Side-chain changes in a minibinder for the UPF0102 protein XF_0554

The starting design is a 69-residue minibinder that lays two helices against the bacterial UPF0102 protein XF_0554. All structures and binding outcomes described here are computed predictions, not laboratory measurements.

Target sequence: MLNRRECGAAVEVAARRHLERAGLRWLASNVCFRGGELDLVMYDVMSVVFVEVRYRQQENHGSAAQSVDRRKRRKLVMAAQLFLQRHPFLAQVPCRFDVVEGAGRPLQLHWIRDAFRLDDC

Starting design: SEVRRLIRTILRLARSFKKRIRSFREKYESEGASREELESFAEQVRLFLRMMGELLEALREAIERALRQ

A model of the two together, with the target as the first chain:
Amino acid sequence: MLNRRECGAAVEVAARRHLERAGLRWLASNVCFRGGELDLVMYDVMSVVFVEVRYRQQENHGSAAQSVDRRKRRKLVMAAQLFLQRHPFLAQVPCRFDVVEGAGRPLQLHWIRDAFRLDDC
Amino acid sequence: SEVRRLIRTILRLARSFKKRIRSFREKYESEGASREELESFAEQVRLFLRMMGELLEALREAIERALRQ
């Protein structure tokens, strides 16, 4: 039986695999900056896709569509901007933010494409 | 077309990275580069190689699909 830390890592691995099966390509994981972290950075051949991976306990039923609050969105946007500054050749490549939420036993994944934009802060 | 789109994307990314190489070369020849600057550029090269590899693989697959139609 997995503990909390192992469950979180398992959800991230499952999210990456899910996105890869859908055609996205992995670029980086767990990229850390002061003030924020990017869980997964993926590429869909057209855009750099920043993916927030979450595990939600089904018993307390929250809305998946509104699960990333404004404070968290600001931190993610800041981290994404720092990532892009670190890689200047990406300046002309579009980007977006997706969310993958894992829930339940067995684990089920819900992928929310284009959940928010850089200017949604 | 898918092939045309991929070619355009590949060329745009290559041009963008060419500018990055020139900028790094100018800095290196004029001032040299710290260990941190070298490690940063190596990471930029790694990311570029990975993205270009994925684009070229996608192009190969698109060409194969076009040949099978």

On the binder's first helix, Leu13, Ser16 and Phe17 gather around target Phe89, while Arg5 reaches target Met46 and Arg20 meets target Pro88. On the second helix, Leu47 and Met51 together cover a largely hydrophobic patch formed by target Leu27, Tyr43, Phe83, His87, Phe89 and Leu90, and binder Leu55 rests against target Tyr43 and Val45. Polar contacts run along a target strand: binder Arg46 and Arg50 hydrogen bond to its backbone, and binder Glu54 forms a salt bridge with target Arg25.

Each candidate is built on, and compared with, the parent sequence, meaning the best design up to that point.

1. This candidate carries p.Glu43Tyr and is predicted to bind far less well than the parent sequence. Binder Glu43, on the second helix, only grazes target His87. With tyrosine in its place the binder cannot be positioned reliably, so there are no new contacts from which to explain the loss. Glu43 stays.

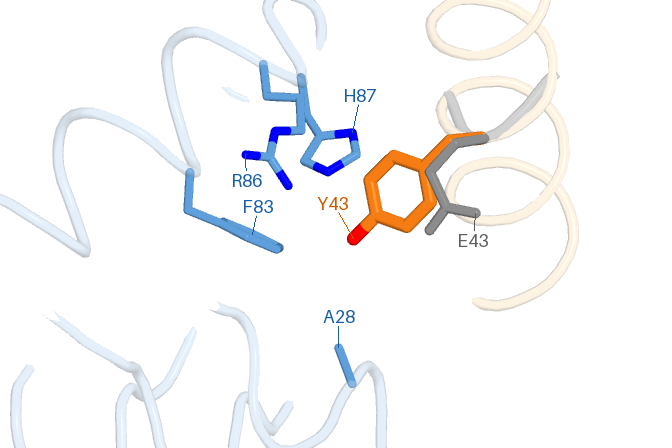
Binder p.Glu43Tyr is overlaid on the parent's pose near target Ala28, Phe83, Arg86 and His87, with the old side chain gray, the new one orange and target residues blue. Throughout, dashed lines are the polar contacts of just the one model drawn; the description keeps to bonds found in a majority of the models.

2. What p.Leu55Ser does to predicted binding is strengthen it greatly. The leucine on the second helix leans on target Tyr43 and Val45, whereas serine hydrogen bonds to that tyrosine. Binder Leu6 and Ala58 now reach target Val45, and binder Glu61 pairs with target Arg25, although binder Ser16 loses a hydrogen bond to the backbone of target Phe89. A small polar side chain may both satisfy the tyrosine hydroxyl and let the helices settle closer. This candidate becomes the parent sequence.

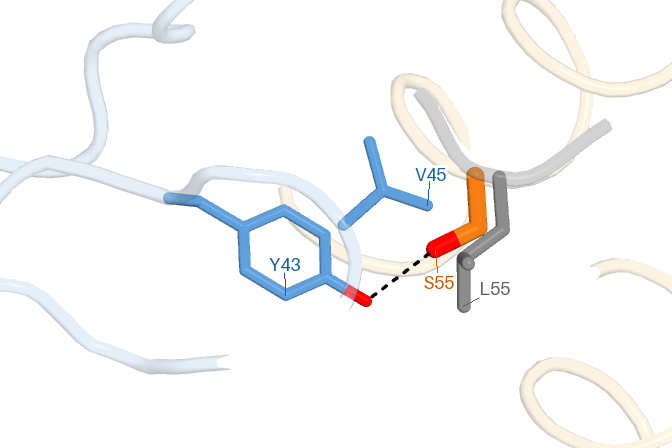
Binder p.Leu55Ser is shown with target Tyr43 and Val45.

3. Were the binder to take on p.Glu57Phe, the expected result would be a large loss of binding. Glu57, on the second helix, makes only glancing contact with target Arg25, and phenylalanine finds no lasting partner. The salt bridge from binder Glu61 to target Arg25 disappears, as does the contact of binder Leu6 with target Val45, despite gains at binder Gln44 and Arg46. Negative charge near the arginine may be more useful than an unpaired ring. The mutation is dropped.

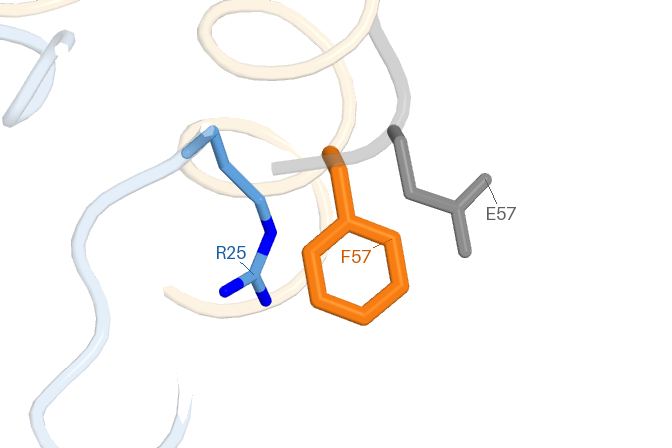
Binder p.Glu57Phe is shown with target Arg25.

4. With p.Gln44Asp, the modelled complex is probably looser than that of the parent sequence. Gln44, on the second helix, skims target residues Arg86 to Phe89, while the shorter aspartate hydrogen bonds to target His87 and lies against target Phe89. Some contacts form elsewhere, but binder Leu6, Arg20 and Leu47 lose hold of target Val45, Pro88 and Phe83, respectively. In this parent, those losses may outweigh the local gain, and Gln44 stays.

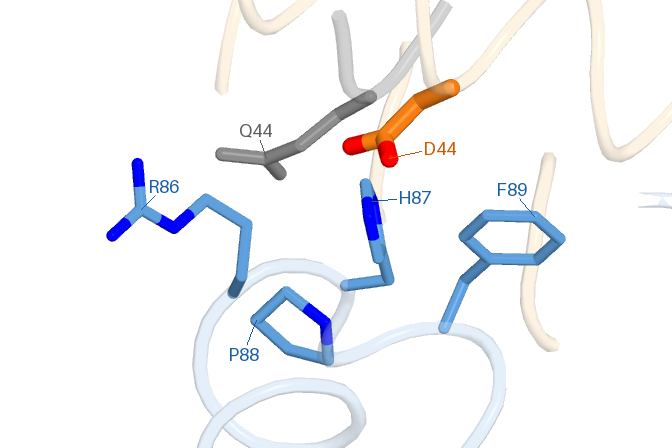
Binder p.Gln44Asp is shown with target Arg86, His87, Pro88 and Phe89.

5. Next to the parent sequence, the p.Glu54Gln variant is predicted to bind about equally well. Both side chains lie along target Arg25 from the second helix. The neutral amide gives up the salt bridge but hydrogen bonds to the backbone of target Trp26, so one polar interaction appears to compensate for the other. The parent keeps Glu54.

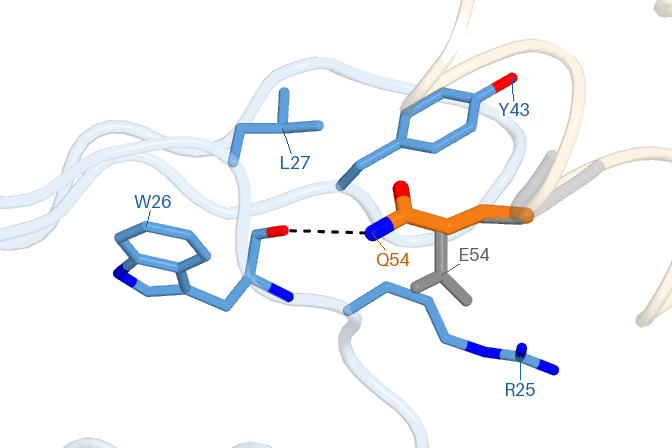
Binder p.Glu54Gln is shown with target Arg25, Trp26, Leu27 and Tyr43.

6. The candidate carrying p.Ser16Ala/p.Arg50Val falls far short of the parent sequence in computed binding. On the first helix, Ala16 keeps serine's contact with target Phe89 and adds target Gln92. On the second, Arg50 touches target Trp26 and Leu27 and hydrogen bonds to the tryptophan's backbone, but sits near the like charge of target Arg16. Valine removes both bond and repulsion, resting on target Arg25 and Leu27. Binder Leu6, Arg20 and Leu47 also lose contacts. Neither mutation can be blamed separately, and the pair is dropped.

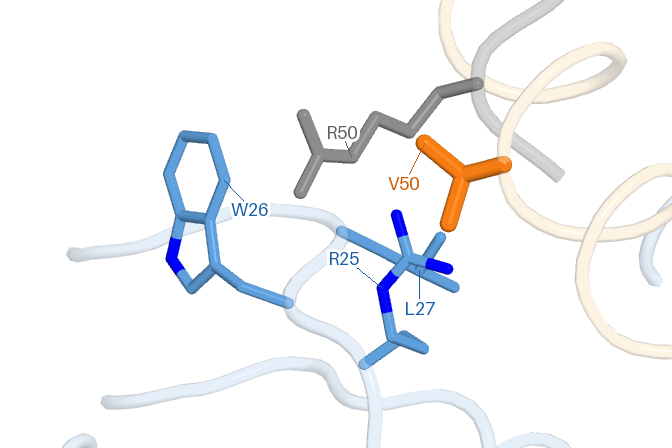
Binder p.Arg50Val is shown with target Arg25, Trp26 and Leu27.

7. What p.Thr9Tyr/p.Leu47Ser does to modelled binding is weaken it severely. In the parent, Thr9 on the first helix brushes target Tyr43, Val45 and Met46, while Leu47 on the second nestles among target Leu27, Phe83, His87 and Phe89. The candidate has no dependable bound arrangement. Removing a hydrophobic side chain from that cluster is a plausible cause, but the effect of the tyrosine cannot be separated from it. Neither change is kept.

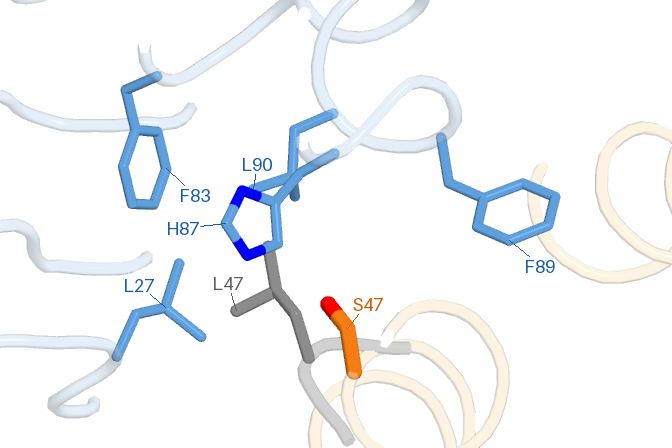
Binder p.Leu47Ser is shown with target Leu27, Phe83, His87, Phe89 and Leu90.

8. Were the binder to take on p.Thr9Phe/p.Arg50Val, the predicted result would be an improvement in binding. Where threonine hardly reaches the target, Phe9 presses against target Tyr43, Met46 and Val93. Val50 again trades arginine's hydrogen bond and nearby like charge for packing against target Arg25 and Leu27. Binder Leu6 shifts to target Met46 and binder Arg46 bonds to the backbone of target Leu27, though binder Glu61 loses its salt bridge. The ring plausibly covers an underused hydrophobic surface, but the credit belongs to the pair. Both mutations enter the parent sequence.

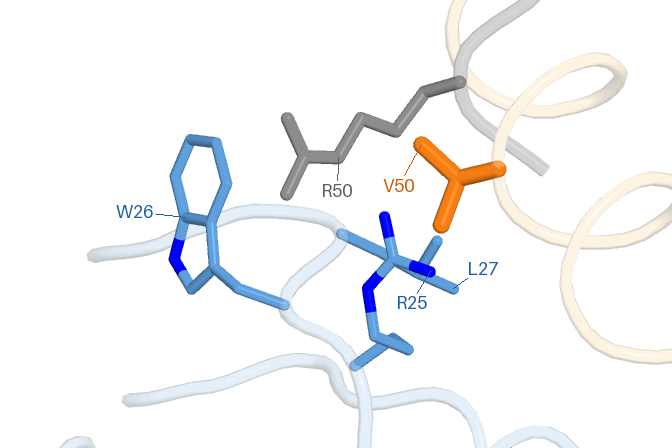
Binder p.Arg50Val is shown beside target Arg25, Trp26 and Leu27.

9. With p.Leu47Met, computed binding is probably indistinguishable from that of the parent sequence. Methionine, like leucine, contacts target Leu27, His87 and Phe89, which suggests that a hydrophobic side chain of similar size is sufficient here. Added contacts from binder Gln44 and Arg46 bring no clear benefit, and Leu47 stays.

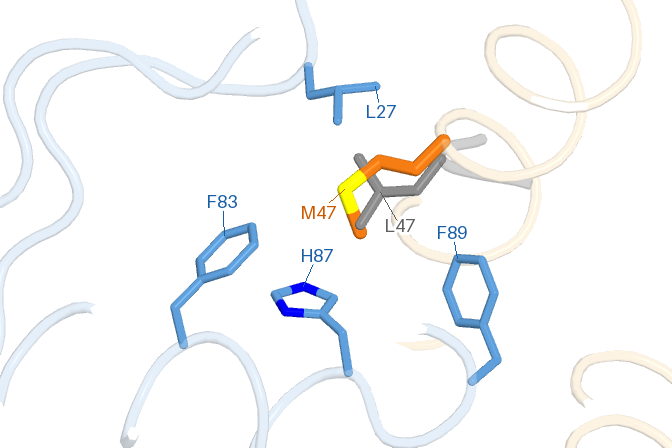
Binder p.Leu47Met is shown with target Leu27, Phe83, His87 and Phe89.

10. Next to the parent sequence, the p.Arg5Ile variant is expected to bind about as well. Arg5, near the start of the first helix, now has only slight contact with target Met46. Isoleucine packs more fully against that loop residue, but the contact appears too peripheral to matter. The parent is unchanged.

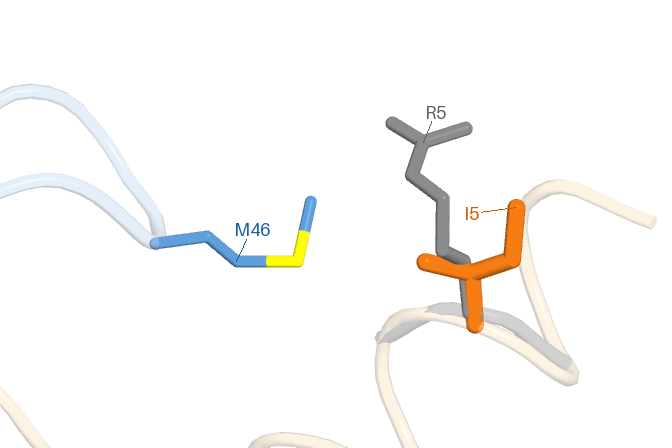
Binder p.Arg5Ile is shown with target Met46.

11. This candidate carries p.Leu6Val/p.Val50Glu and underperforms the parent sequence by a wide margin in predicted binding. Shortening binder Leu6 to valine nearly removes its contact with target Met46. Binder Glu50 gains a salt bridge with target Arg25 but gives up valine's contact with target Leu27. The charge pair apparently fails to repay the lost hydrophobic packing, although each mutation's share is unknown. Both are dropped.

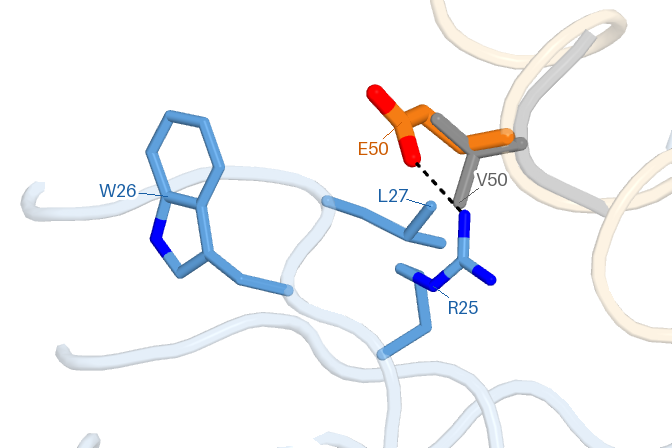
Binder p.Val50Glu is shown with target Arg25, Trp26 and Leu27.

12. What p.Gln44Tyr does to computed binding is weaken it sharply. Tyrosine rests on target Phe89, which glutamine only skims, but binder Phe17 loses its own contact with that ring and binder Met51 parts from target Leu27. The bulky side chain may be displacing existing packing. It is not carried forward.

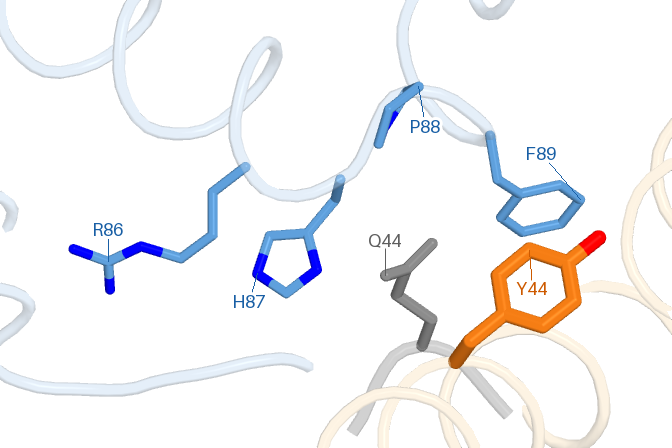
Binder p.Gln44Tyr is shown with target Arg86, His87, Pro88 and Phe89.

13. Were the binder to take on p.Phe9Asp, the modelled result would be a large loss of binding. Aspartate still touches target Met46, but the ring's contacts with target Tyr43 and Val93 are gone. A short, charged side chain probably covers too little of this nonpolar surface and is costly to withdraw from water. Phe9 stays.

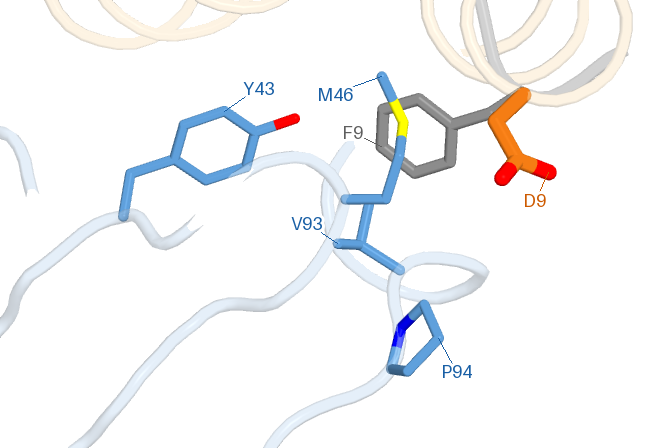
Binder p.Phe9Asp is shown with target Tyr43, Met46, Val93 and Pro94.

14. With p.Val50Thr, predicted affinity is probably no different from that of the parent sequence. Threonine has valine's branched shape and keeps the contact with target Leu27, though not with target Arg25, while binder Arg46 picks up target Trp26. A compact side chain that reaches the leucine seems to be enough. The parent keeps Val50.

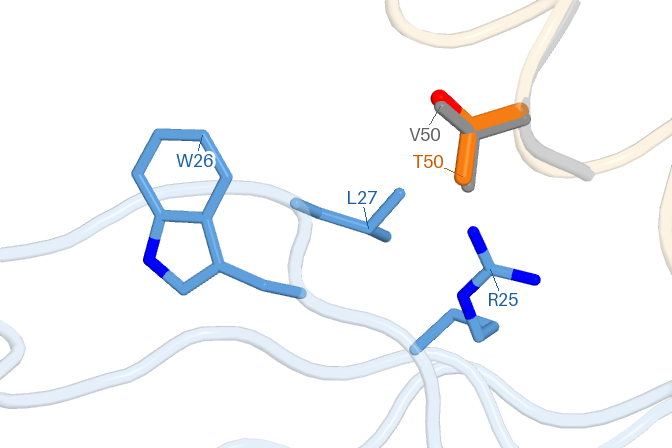
Binder p.Val50Thr is shown with target Arg25, Trp26 and Leu27.

15. Next to the parent sequence, the p.Arg5Met variant is computed to bind about equally well. Methionine, like arginine, only brushes target Met46, and other contacts are unchanged. Together with the isoleucine result, this suggests that neither charge nor packing counts for much at binder position 5. Arg5 stays.

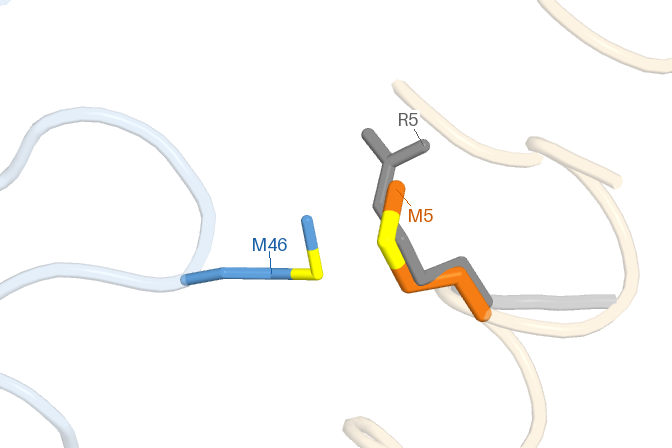
Binder p.Arg5Met is shown with target Met46.

16. The candidate carrying p.Met51Leu/p.Ser55Leu is predicted to bind far more weakly than the parent sequence. On the second helix, Leu51 retains methionine's contacts with target Leu27, Tyr43 and Leu90 but misses target Phe89 and Val93. Leu55 cannot make serine's hydrogen bond to target Tyr43 and scarcely touches the surface. Binder Phe9 also separates from target Tyr43, and binder Ala58 from target Val45. Bulk at position 55 may prop the interface open, but this pair alone cannot establish that. Both changes are dropped.

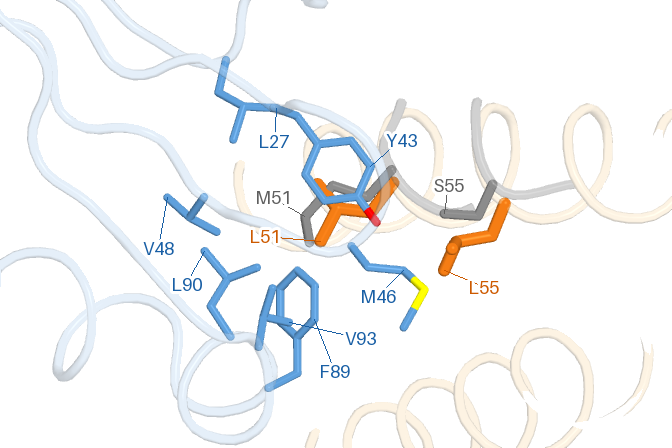
Binder p.Met51Leu/p.Ser55Leu is shown with target Leu27, Tyr43, Met46, Val48, Phe89, Leu90 and Val93.

17. What p.Gln44Asp does to predicted binding in the present parent is strengthen it. As in candidate 4, aspartate replaces glutamine's light contacts with a hydrogen bond to target His87 and packing against target Phe89. This time no losses elsewhere accompany it. The parent now contains Phe9 and Val50, which may seat the binder so that the bond forms without that cost. This candidate becomes the parent sequence.

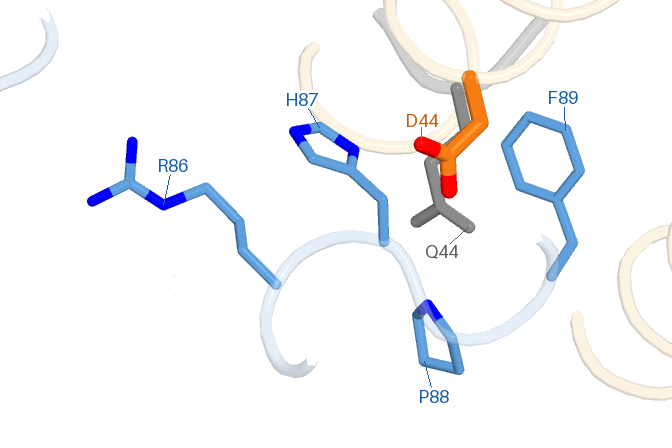
Binder p.Gln44Asp is shown beside target Arg86, His87, Pro88 and Phe89.

18. Were the binder to take on p.Met51Leu alone, the expected result would be essentially no change in binding. Leucine loses target Val93 but keeps target Leu27, Tyr43 and Leu90. This points to Leu55 as the likelier cause of the loss in candidate 16, although the two parents differ at position 44. Met51 stays.

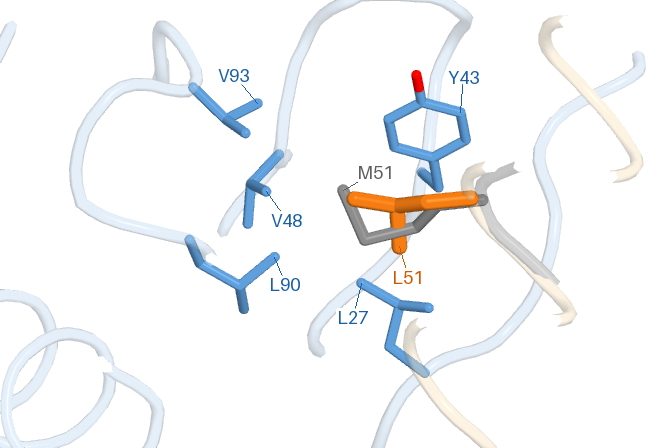
Binder p.Met51Leu is shown with target Leu27, Tyr43, Val48, Leu90 and Val93.

The best design overall is candidate 17. It differs from the start by p.Thr9Phe/p.Gln44Asp/p.Arg50Val/p.Leu55Ser and is predicted to bind far better, with a confidently modelled interface.

Final design: SEVRRLIRFILRLARSFKKRIRSFREKYESEGASREELESFAEDVRLFLVMMGESLEALREAIERALRQ

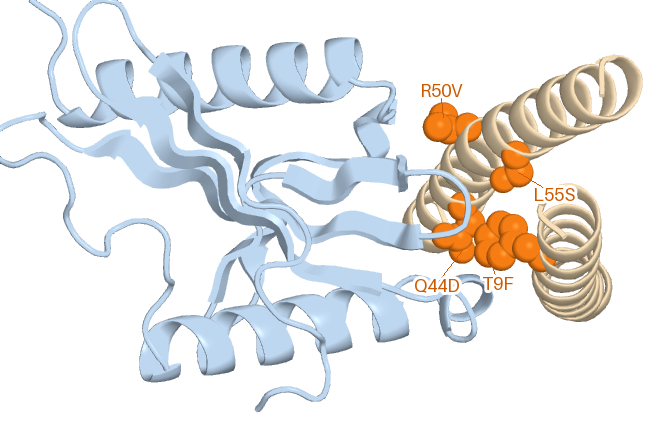
The whole final complex is shown with the target pale blue, the binder pale orange and the side chains that differ from the start as orange spheres.

For this target, the predictions favor a hydrophobic center drawn from both binder helices. Leucine or methionine serves at positions 47 and 51, which together cover target Leu27, Tyr43, His87, Phe89 and Leu90. Phenylalanine at position 9 spans target Tyr43, Met46 and Val93, with binder Leu6 alongside. Binder Leu13, Phe17 and Phe48 surround target Phe89, although no candidate varies them.

Around that center, the predictions favor compact side chains: serine at 55 to hydrogen bond with target Tyr43, valine or threonine at 50 against target Leu27, and aspartate at 44 to bond with target His87, a benefit seen only with binder Phe9 and Val50 present. Near target Arg25, glutamate or glutamine serves at 54 and glutamate is preferred to phenylalanine at 57, while position 5, at the other edge, is tolerant. The predictions argue against tyrosine at binder positions 43 and 44, aspartate at 9 and leucine at 55. Serine at 47, glutamate at 50, valine at 6, tyrosine at 9 and alanine at 16 also call for caution, though each appears only as half of an unfavorable pair.